Student: The target is a bacterial DUF4145 domain-containing protein: MQLLNFINTTQLDNCVEVERAKLLCFYHYKETGEGIFTMTQIKNLMIESGYNAPNPSRLKNKLLKGKDKIFLPEKKDKSKFIFISAKLQELESSLNELWDDTETIDSDSELLEESKFCGKRKYLDKLIHQINHSYAHNCYDACAVLMRRLFEVALVLSFQHYNIDDDIKNKSDSGYIMLEGIVKNAKNNKTLKLSRIKNEFDTFRKVGNFSAHNITYTAGKKDIDDIKLNYRVMLEELFNKSGFPV

The starting nanobody is: QVQLQESGGGLVQAGGSLRLSCAASGHTSSIFAVGWFRQAPGKEREFVGAIILVNDFTSYADSVKDRFTISRDNAKNTVYLEMNNLKPEDTAVYYCAAMRAKGTNLRDPSSYAYWGQGTQVTVSS

Predicted complex (target, then binder):
């Protein structure tokens, strides 16, 4: 999606500063999958888009409080902000079509774009089909477990492609370490050189834990939809890092 | 699968005011913009104004600028057209329409996927 087309479609040039910041953060999220922002990043997004630099304190107050509130502070680092899930969902529902070119993505019913990700390996195709099938049939607990599995597989394949998979094996060579350890290695890995999407890896690891290990929690459509855009960006990057160009 | 229902039309004297409502139901979260159009007898349907729902950007036809205001109530999935200082030439059937993000032109009826049934506005001298 070209930035100029996004600006023209949303009429950003004719909007107040807080609306520009909101929608540019959403555009950045859609283009890169990065859903965590600092005021410095927001300022840079506005300048790079051709707008005046904002007053950071005044803009921060509008984004976190009052009628234009769209962000919450991150729990671990109060200088970082994340979209309020309900607000992000509204933006996605309204704007996701702008990223649907002539692709065969059939609205929100196809969680993973099969034309993009299938055709690399039969076992990956089967897993992607099962994820899309479970999502389409409202089997969200099964969907979450399968998404965790595909994430783990894609991550291991990335280590294998770079010939560094020994770094994530048990000392006995009997198999790979637990996904938590693989994620920890991947996030600090100088050879993989992962984008900012690595900051979401714990979310992808935990989606399967919610559904598989917590008897009092039942995954809903919202639990999948809240992470689906970042998950797609992650999967694209890991497929490319695995030698499967997408 | 978006249904739109206009209400609030009627008879009003010149210089008077009316507020039209466009209530949306169905898959309303997929709506990018809501437009108001009107059609007088023997004339083509003309653009009145529109609102982009993600940022409340509004655009108006020159003939109604400064007299008409579009607003919305997020909680009720309802868009309003406040019409002030009404003139006899404002007499028409008023339609609301909904555009998805792939629509290209707020002013072009062909860019709108969903249409209401219309409500009659009559402005007497």
């Amino acid at each position: 999606m070209q930035l100029l087309n996004f600006i023209n479609t949303t009429q950003l040039d004719n909007c107040v500063e807080v609306e520009r910041a909101k929608l540019l953060c959403f555009y950045h999220y859609k283009e890169t999958g990065e859903g965590i922002f600092t005021m410095t990043q927001i300022k840079n997004l506005m300048i790079e888009s051709g707008y005046n630099a904002p007053n950071p304190s005044r803009l921060k107050n509008k984004l976190l409080k009052g009628k234009d509130k769209i962000f919450l502070p991150e729990k671990k680092d109060k200088s970082k902000f994340i979209f309020i899930s309900a607000k992000l969902q509204e933006l996605e529902s309204s704007l996701n079509e702008l990223w649907d070119d002539t692709e065969t993505i059939d609205s929100d019913s196809e969680l993973l774009e099969e034309s993009k990700f299938c055709g690399k390996r039969k076992y990956l195709d089967k897993l992607i089909h099962q994820i899309n099938h479970s999502y389409a049939h409202n089997c969200y607990d099964a969907c979450a477990v399968l998404m965790r599995r595909l994430f783990e597989v894609a991550l291991v394949l990335s280590f294998q492609h770079y010939n560094i998979d020994d770094d994530i094996k048990n000392k006995s060579d009997s198999g790979y370490i637990m996904l938590e350890g693989i994620v920890k290695n991947a996030k600090n890995n100088k050879t993989l050189k992962l984008s900012r999407i690595k900051n979401e890896f714990d979310t992808f690891r935990k989606v399967g834990n919610f559904s598989a290990h917590n008897i009092t929690y039942t995954a809903g459509k919202k639990d999948i939809d809240d992470i689906k855009l970042n998950y797609r960006v992650m999967l694209e990057e890991l497929f490319n890092k695995s030698g499967f160009p997408v | 699968q978006v249904q739109l229902q206009e209400s609030g039309g009627g008879l009003v004297q010149a210089g008077g005011s009316l507020r039209l409502s466009c209530a949306a139901s169905g898959h309303t979260s997929s709506i990018f913009a809501v437009g108001w159009f009107r059609q007088a007898p023997g004339k083509e349907r003309e653009f009145v104004g529109a609102i982009i729902l993600v940022n409340d950007f509004t655009s108006y036809a020159d003939s109604v600028k400064d007299r008409f205001t579009i607003s919305r109530d997020n909680a009720k999935n309802t868009v309003y057209l406040e019409m002030n200082n009404l003139k006899p030439e404002d007499t028409a059937v008023y339609y609301c329409a909904a555009m998805r993000a792939k629509g290209t032109n707020l002013r072009d009826p062909s860019s709108y996927a969903y249409w209401g049934q219309g409500t009659q506005v009559t402005v007497s001298s």

Tutor: All structures and binding effects here are predicted by computation, not measured.

Student: Numbering each chain sequentially, what does Val54Met/Arg100Ser do to the nanobody?

Tutor: It is computed to be strongly unfavorable. Val54 in CDR2 sits against the target's Leu23, Leu91 and Leu95, while Arg100 in CDR3 forms a salt bridge with its Glu97. Methionine may crowd those leucines, and serine lacks the positive charge, but the variant has no reliable pose to confirm either idea.

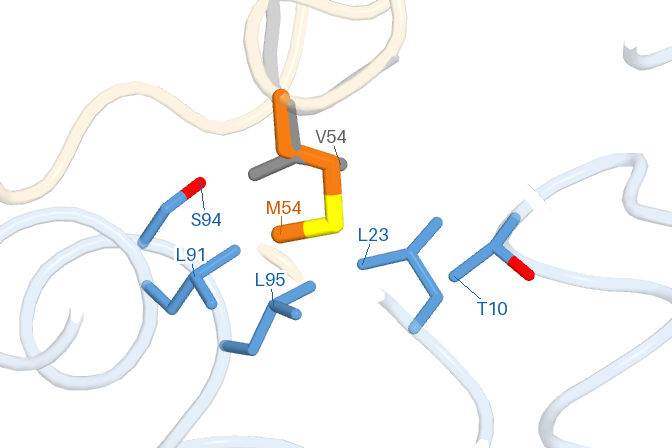
Val54Met overlaid on the starting pose near target Leu23, Leu91 and Leu95, with the old side chain gray, the new one orange and target residues blue. Dashes in these pictures mark polar contacts in a single prediction; the text follows the consensus of the predictions, so the two can differ.

Student: What about Ser29Asp/Ile52Val/Arg100Leu?

Tutor: This is also computed to be very unfavorable, with uncertain placement. Ser29 in CDR1 makes a backbone hydrogen bond with the target's Ser94, and Ile52 in CDR2 rests on its Thr10 and Gln11. Valine offers less surface for that packing, and leucine cannot form Arg100's salt bridge.

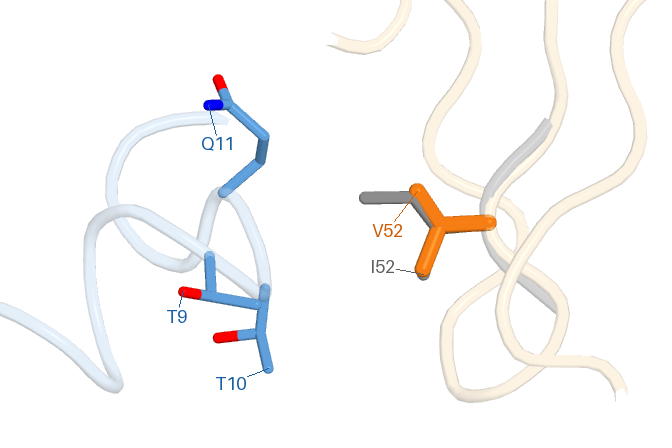
Ile52Val overlaid on the starting pose beside target Thr9, Thr10 and Gln11.

Student: And Ile52Tyr/Asn55Met?

Tutor: The pair is computed to be highly unfavorable. Asn55 in CDR2 hydrogen-bonds to the target's Thr10 backbone and touches its Cys15, Glu19 and Leu23. Methionine cannot donate that bond, and tyrosine may be too bulky at 52, though no dependable pose emerges.

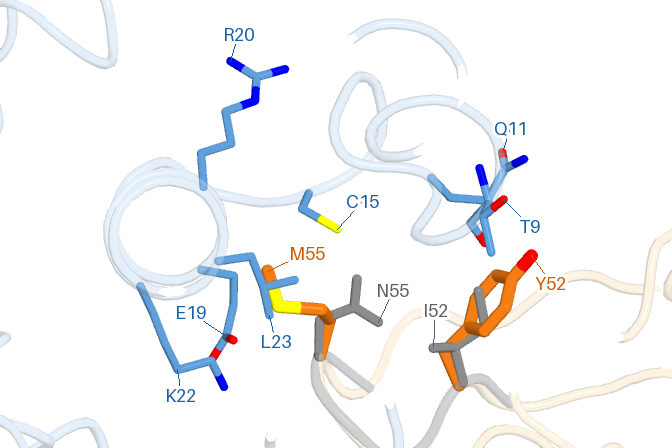
Ile52Tyr/Asn55Met overlaid on the starting pose near target Gln11, Cys15, Glu19 and Leu23.

Student: How does Ser29Asp/Ser30Asn/Phe57Ile fare?

Tutor: It is computed to be sharply unfavorable, and its binding mode is unresolved. Ser30 only grazes the target's Ser93 and Ser94, whereas Phe57 in CDR2 lies against its Gln11 and Asn14. Isoleucine lacks a flat ring for that surface, but the CDR1 mutations could matter as much.

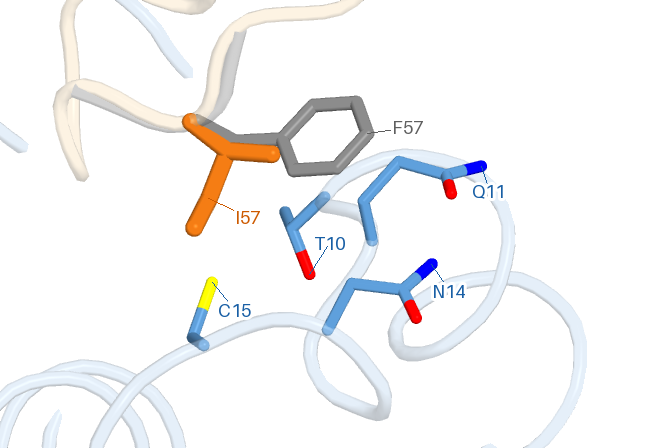
Phe57Ile overlaid on the starting pose beside target Gln11 and Asn14.

Student: What happens with Ile31Phe/Phe57His/Arg100Pro?

Tutor: The effect is computed to be strongly unfavorable, again without a trustworthy pose. Ile31 in CDR1 bonds to the target's Ser94 through its backbone, which phenylalanine could also do. Histidine shrinks the ring at 57, while proline removes the charge at 100 and may distort CDR3.

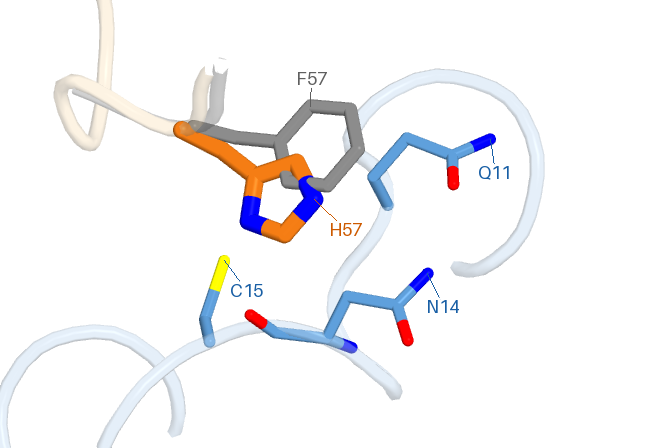
Phe57His overlaid on the starting pose near target Gln11, Asn14 and Cys15.

Student: And Ile52Thr/Phe57Trp?

Tutor: Together they are computed to be very unfavorable. Both original residues touch the target's Gln11, so a smaller, polar threonine and a larger ring may upset a shared fit. The new contacts cannot be assigned reliably.

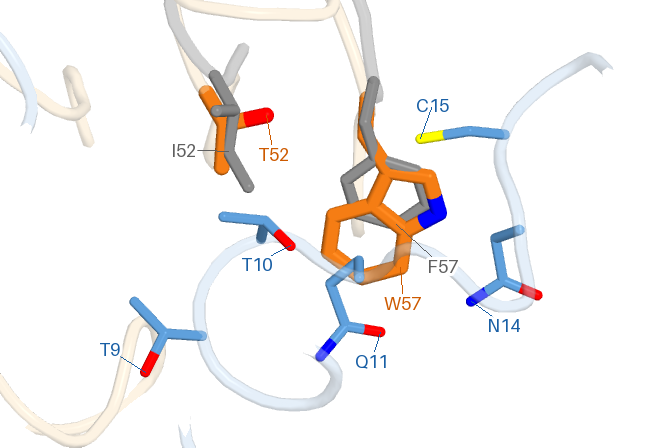
Ile52Thr/Phe57Trp near target Thr10, Gln11 and Asn14.

Student: What does Val34Met/Ile52Leu/Arg100Gly give?

Tutor: A result computed to be highly unfavorable, with no settled pose. Val34 in CDR1 makes no lasting target contact. Leucine branches differently from isoleucine, which could alter packing on the target's Thr10 and Gln11, and glycine removes the side chain that pairs with its Glu97.

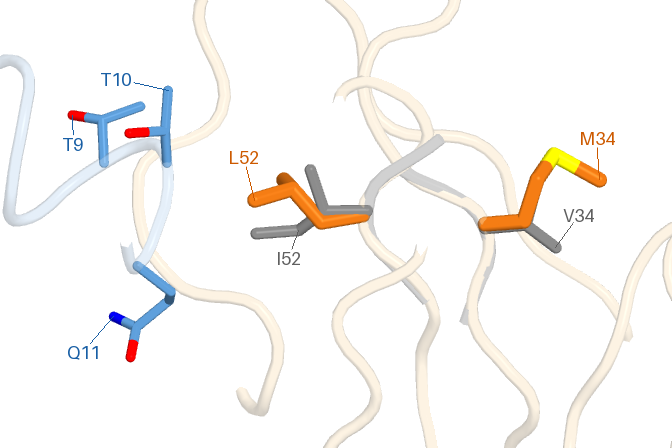
Val34Met/Ile52Leu overlaid on the starting pose near target Thr9, Thr10 and Gln11.

Student: How about Asn55Ser/Asp56Ser/Phe57Tyr?

Tutor: This variant is computed to be favorable and becomes the current lead. Ser55 keeps the hydrogen bond to the target's Thr10 backbone and the contact with its Cys15, while letting go of Glu19 and Leu23. Tyr57 covers the target's Gln11 and Asn14 as phenylalanine did, and position 56 stays off the interface. A compact donor and a hydroxyl-bearing ring may suit this polar patch, but no single mutation can take the credit.

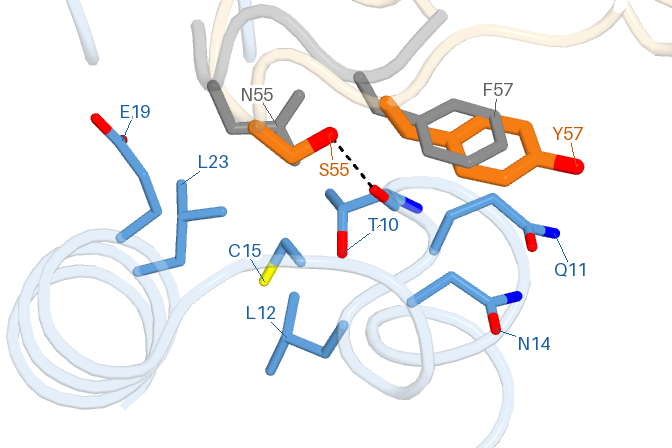
Asn55Ser/Phe57Tyr beside target Thr10, Gln11, Asn14 and Cys15.

Student: On that lead, what does Ile52Leu/Arg100Phe do?

Tutor: It is computed to be strongly unfavorable, leaving the placement in doubt. Phenylalanine has bulk but no charge to offer the target's Glu97. Leucine may also fit its Thr10 and Gln11 less well, and the two effects cannot be separated.

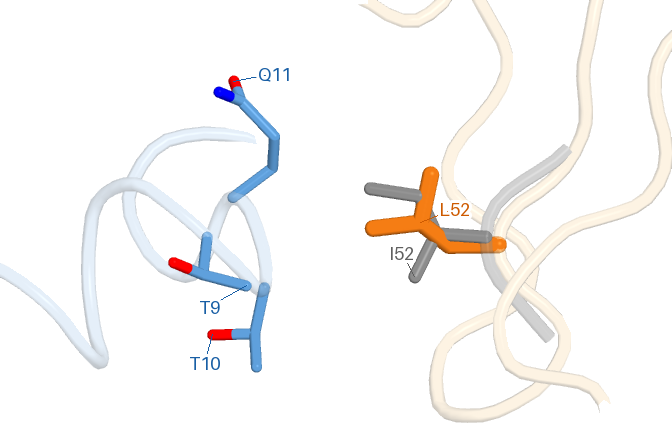
Ile52Leu overlaid on the lead's pose beside target Thr10 and Gln11.

Student: And Ser29Gly/Asn105Asp/Arg107Pro?

Tutor: These mutations are computed to be favorable, and all three carry forward. Gly29 keeps the backbone bond with the target's Ser94 and adds one to its Ser93, perhaps because glycine lets the loop bend more freely. Positions 105 and 107 in CDR3 make no steady contact before or after, but could act through loop shape. The binder's Val54 takes over contact with the target's Thr10 from Ile52, while backbone bonds from Ile31 to target Ser94 and from Val54 to target Lys22 disappear.

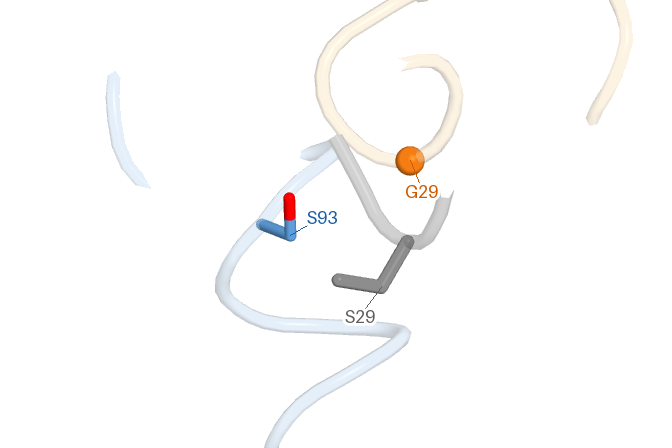
Ser29Gly beside target Ser93.

Student: What about Gly29Pro/Ser55Thr/Tyr57Leu?

Tutor: That combination is computed to be very unfavorable and yields no credible pose. Proline restricts the backbone that bonds to the target's Ser93 and Ser94. Threonine adds a methyl group where Ser55, in the current lead, nestles against the target's Gln11 and bonds to its Thr10 and Asn14. Leucine removes the neighboring ring.

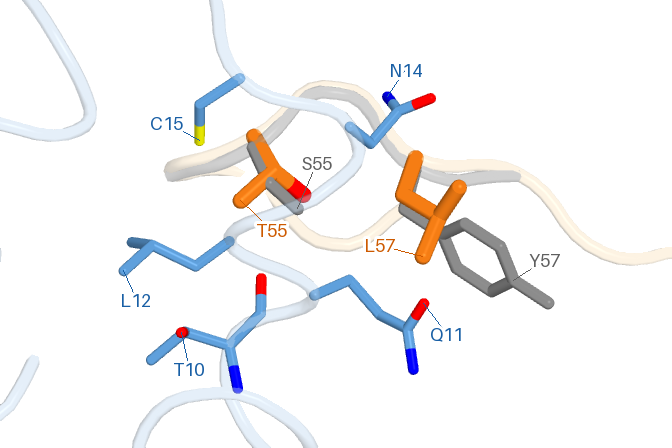
Ser55Thr/Tyr57Leu overlaid on the lead's pose near target Thr10, Gln11 and Asn14.

Student: How does Val34Thr/Gly103His turn out?

Tutor: It is computed to be favorable, making it the current lead. Neither new residue touches the target consistently, and Gly103 in CDR3 only brushed its Lys222. Elsewhere, the binder's Ile52 regains the target's Thr10, and its Thr104 settles against target Thr9. The benefit is presumably indirect, since the mutated residues' own contacts do not explain it.

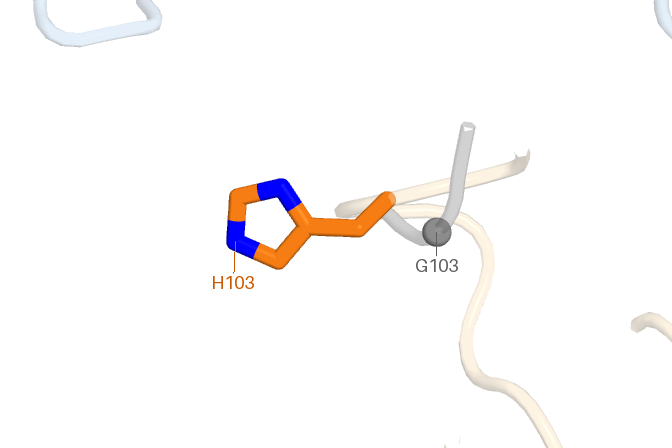
Gly103His, with no target residue close enough to be drawn.

Student: And Ile31Arg/Ile52Val?

Tutor: This pair is computed to be sharply unfavorable. Arg31 makes a backbone bond to the target's Ser94, which Ile31 only skims in the lead, but Val52 loses target Gln11 and hardly reaches Thr10. The binder's Gly29 and Ser30 also lose their bonds to target Ser93, and its Phe32 leaves Thr10. Thinner packing and a disturbed CDR1 seem to outweigh the new bond.

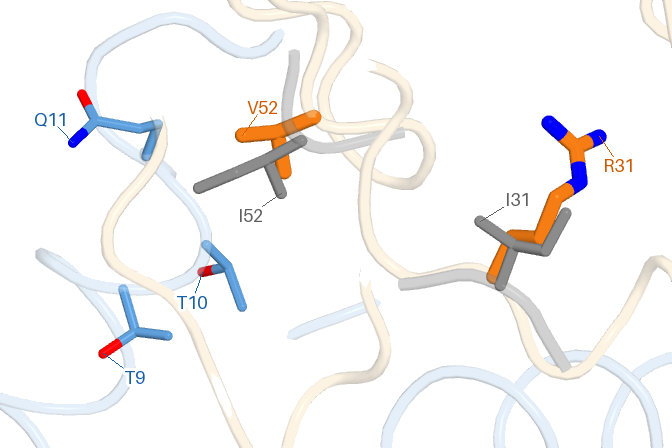
Ile31Arg/Ile52Val near target Thr9, Thr10 and Gln11.

Student: What comes of Val54Tyr/Ser55Thr/Tyr57Gln?

Tutor: The variant is computed to be highly unfavorable, and the binder shifts. Tyr54 keeps the target's Leu23 and reaches Leu91 but gives up Thr10 and Leu95, suggesting that the ring is too large for valine's place. Thr55 still bonds to the target's Thr10, yet trades its Gln11 and Asn14 for Cys15. Gln57 keeps tyrosine's partners and adds Cys15. The binder's Ile31 regains its bond to target Ser94, while Phe32 loses target Thr10.

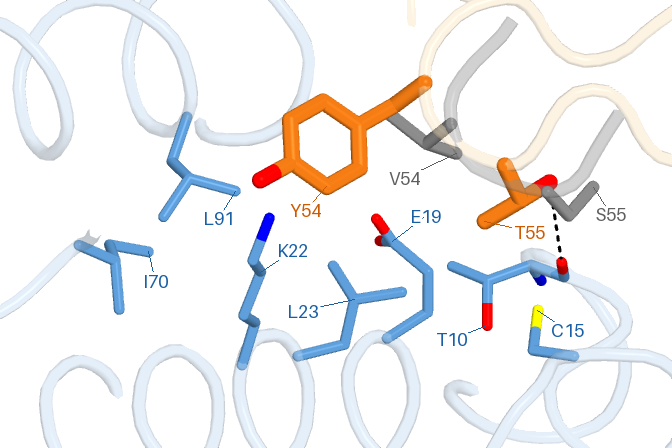
Val54Tyr/Ser55Thr near target Thr10, Cys15, Leu23 and Leu91.

Student: What about Ser55Asn/Arg100Gly?

Tutor: It is computed to be strongly unfavorable. Asn55 resumes its original contacts, while Gly100 loses the salt bridge and scarcely meets the target's Glu97. The binder's Ile31 and Ala101 gain backbone bonds to target Ser94 and Glu97, respectively, but the CDR1 bonds to target Ser93 and Phe32's contact with target Thr10 vanish. Asparagine was tolerated at the start, so the missing arginine is the likelier cause, though it is not isolated.

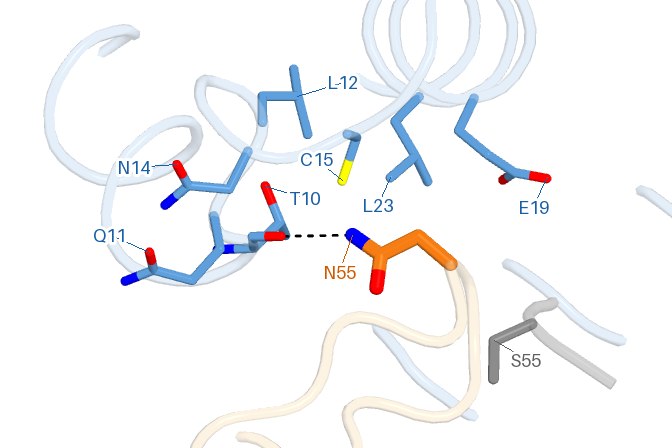
Ser55Asn near target Thr10, Cys15, Glu19 and Leu23.

Student: And Gly29Tyr/Arg100Lys/Ala101His?

Tutor: These are computed to be very unfavorable, with no reliable pose. Ala101 in CDR3 tucks against the target's Leu95, Glu97 and Leu98, where histidine may not fit. Tyrosine could hinder the backbone bonds at 29. Lysine keeps the charge, so this variant cannot tell us whether arginine itself is required.

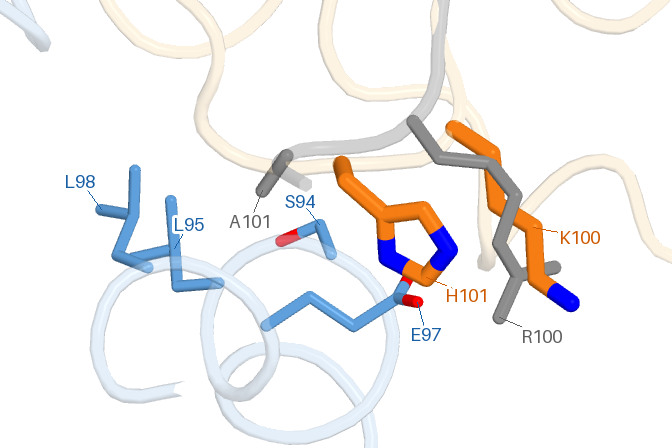
Arg100Lys/Ala101His overlaid on the lead's pose near target Leu95, Glu97 and Leu98.

Student: Which design is best overall?

Tutor: The one carrying Ser29Gly/Val34Thr/Asn55Ser/Asp56Ser/Phe57Tyr/Gly103His/Asn105Asp/Arg107Pro. It is computed to be far more favorable than the start, with a confidently predicted interface.

Its sequence is: QVQLQESGGGLVQAGGSLRLSCAASGHTGSIFATGWFRQAPGKEREFVGAIILVSSYTSYADSVKDRFTISRDNAKNTVYLEMNNLKPEDTAVYYCAAMRAKHTDLPDPSSYAYWGQGTQVTVSS

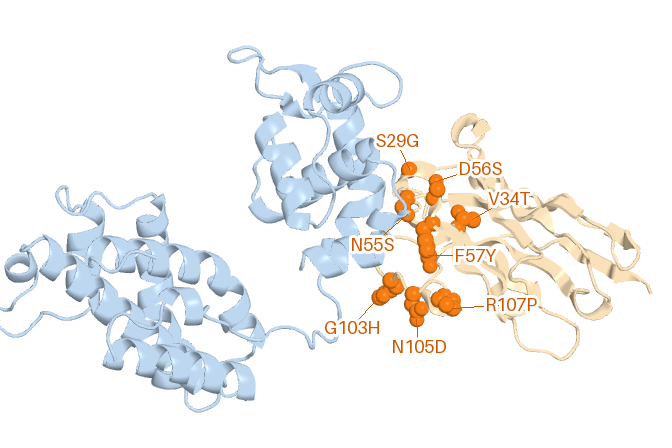
The final complex, with the target pale blue, the binder pale orange and side chains that differ from the start as orange spheres.

Student: So what does this target want from a binder?

Tutor: The predictions favor close packing around the target's Thr9, Thr10 and Gln11, supplied by the binder's Phe32, Ile52 and Thr104. Beside them, they favor a small hydrogen-bond donor, Ser55, for the target's Thr10 backbone and a ring like Tyr57 over its Gln11 and Asn14. Compact nonpolar side chains suit the target's leucines, with Val54 against Leu23 and Leu95, and Ala101 against Leu95 and Leu98. The target's Glu97 is served by Arg100's salt bridge with Lys102 alongside, and its Ser93 and Ser94 by the binder's backbone at Gly29 and Ser30.

The predictions argue against replacing Ile52 or Arg100, adding bulk at 54 or 101, putting aspartate, proline or tyrosine at 29, and straying from phenylalanine or tyrosine at 57. Because every variant combines mutations, each of these preferences remains an inference.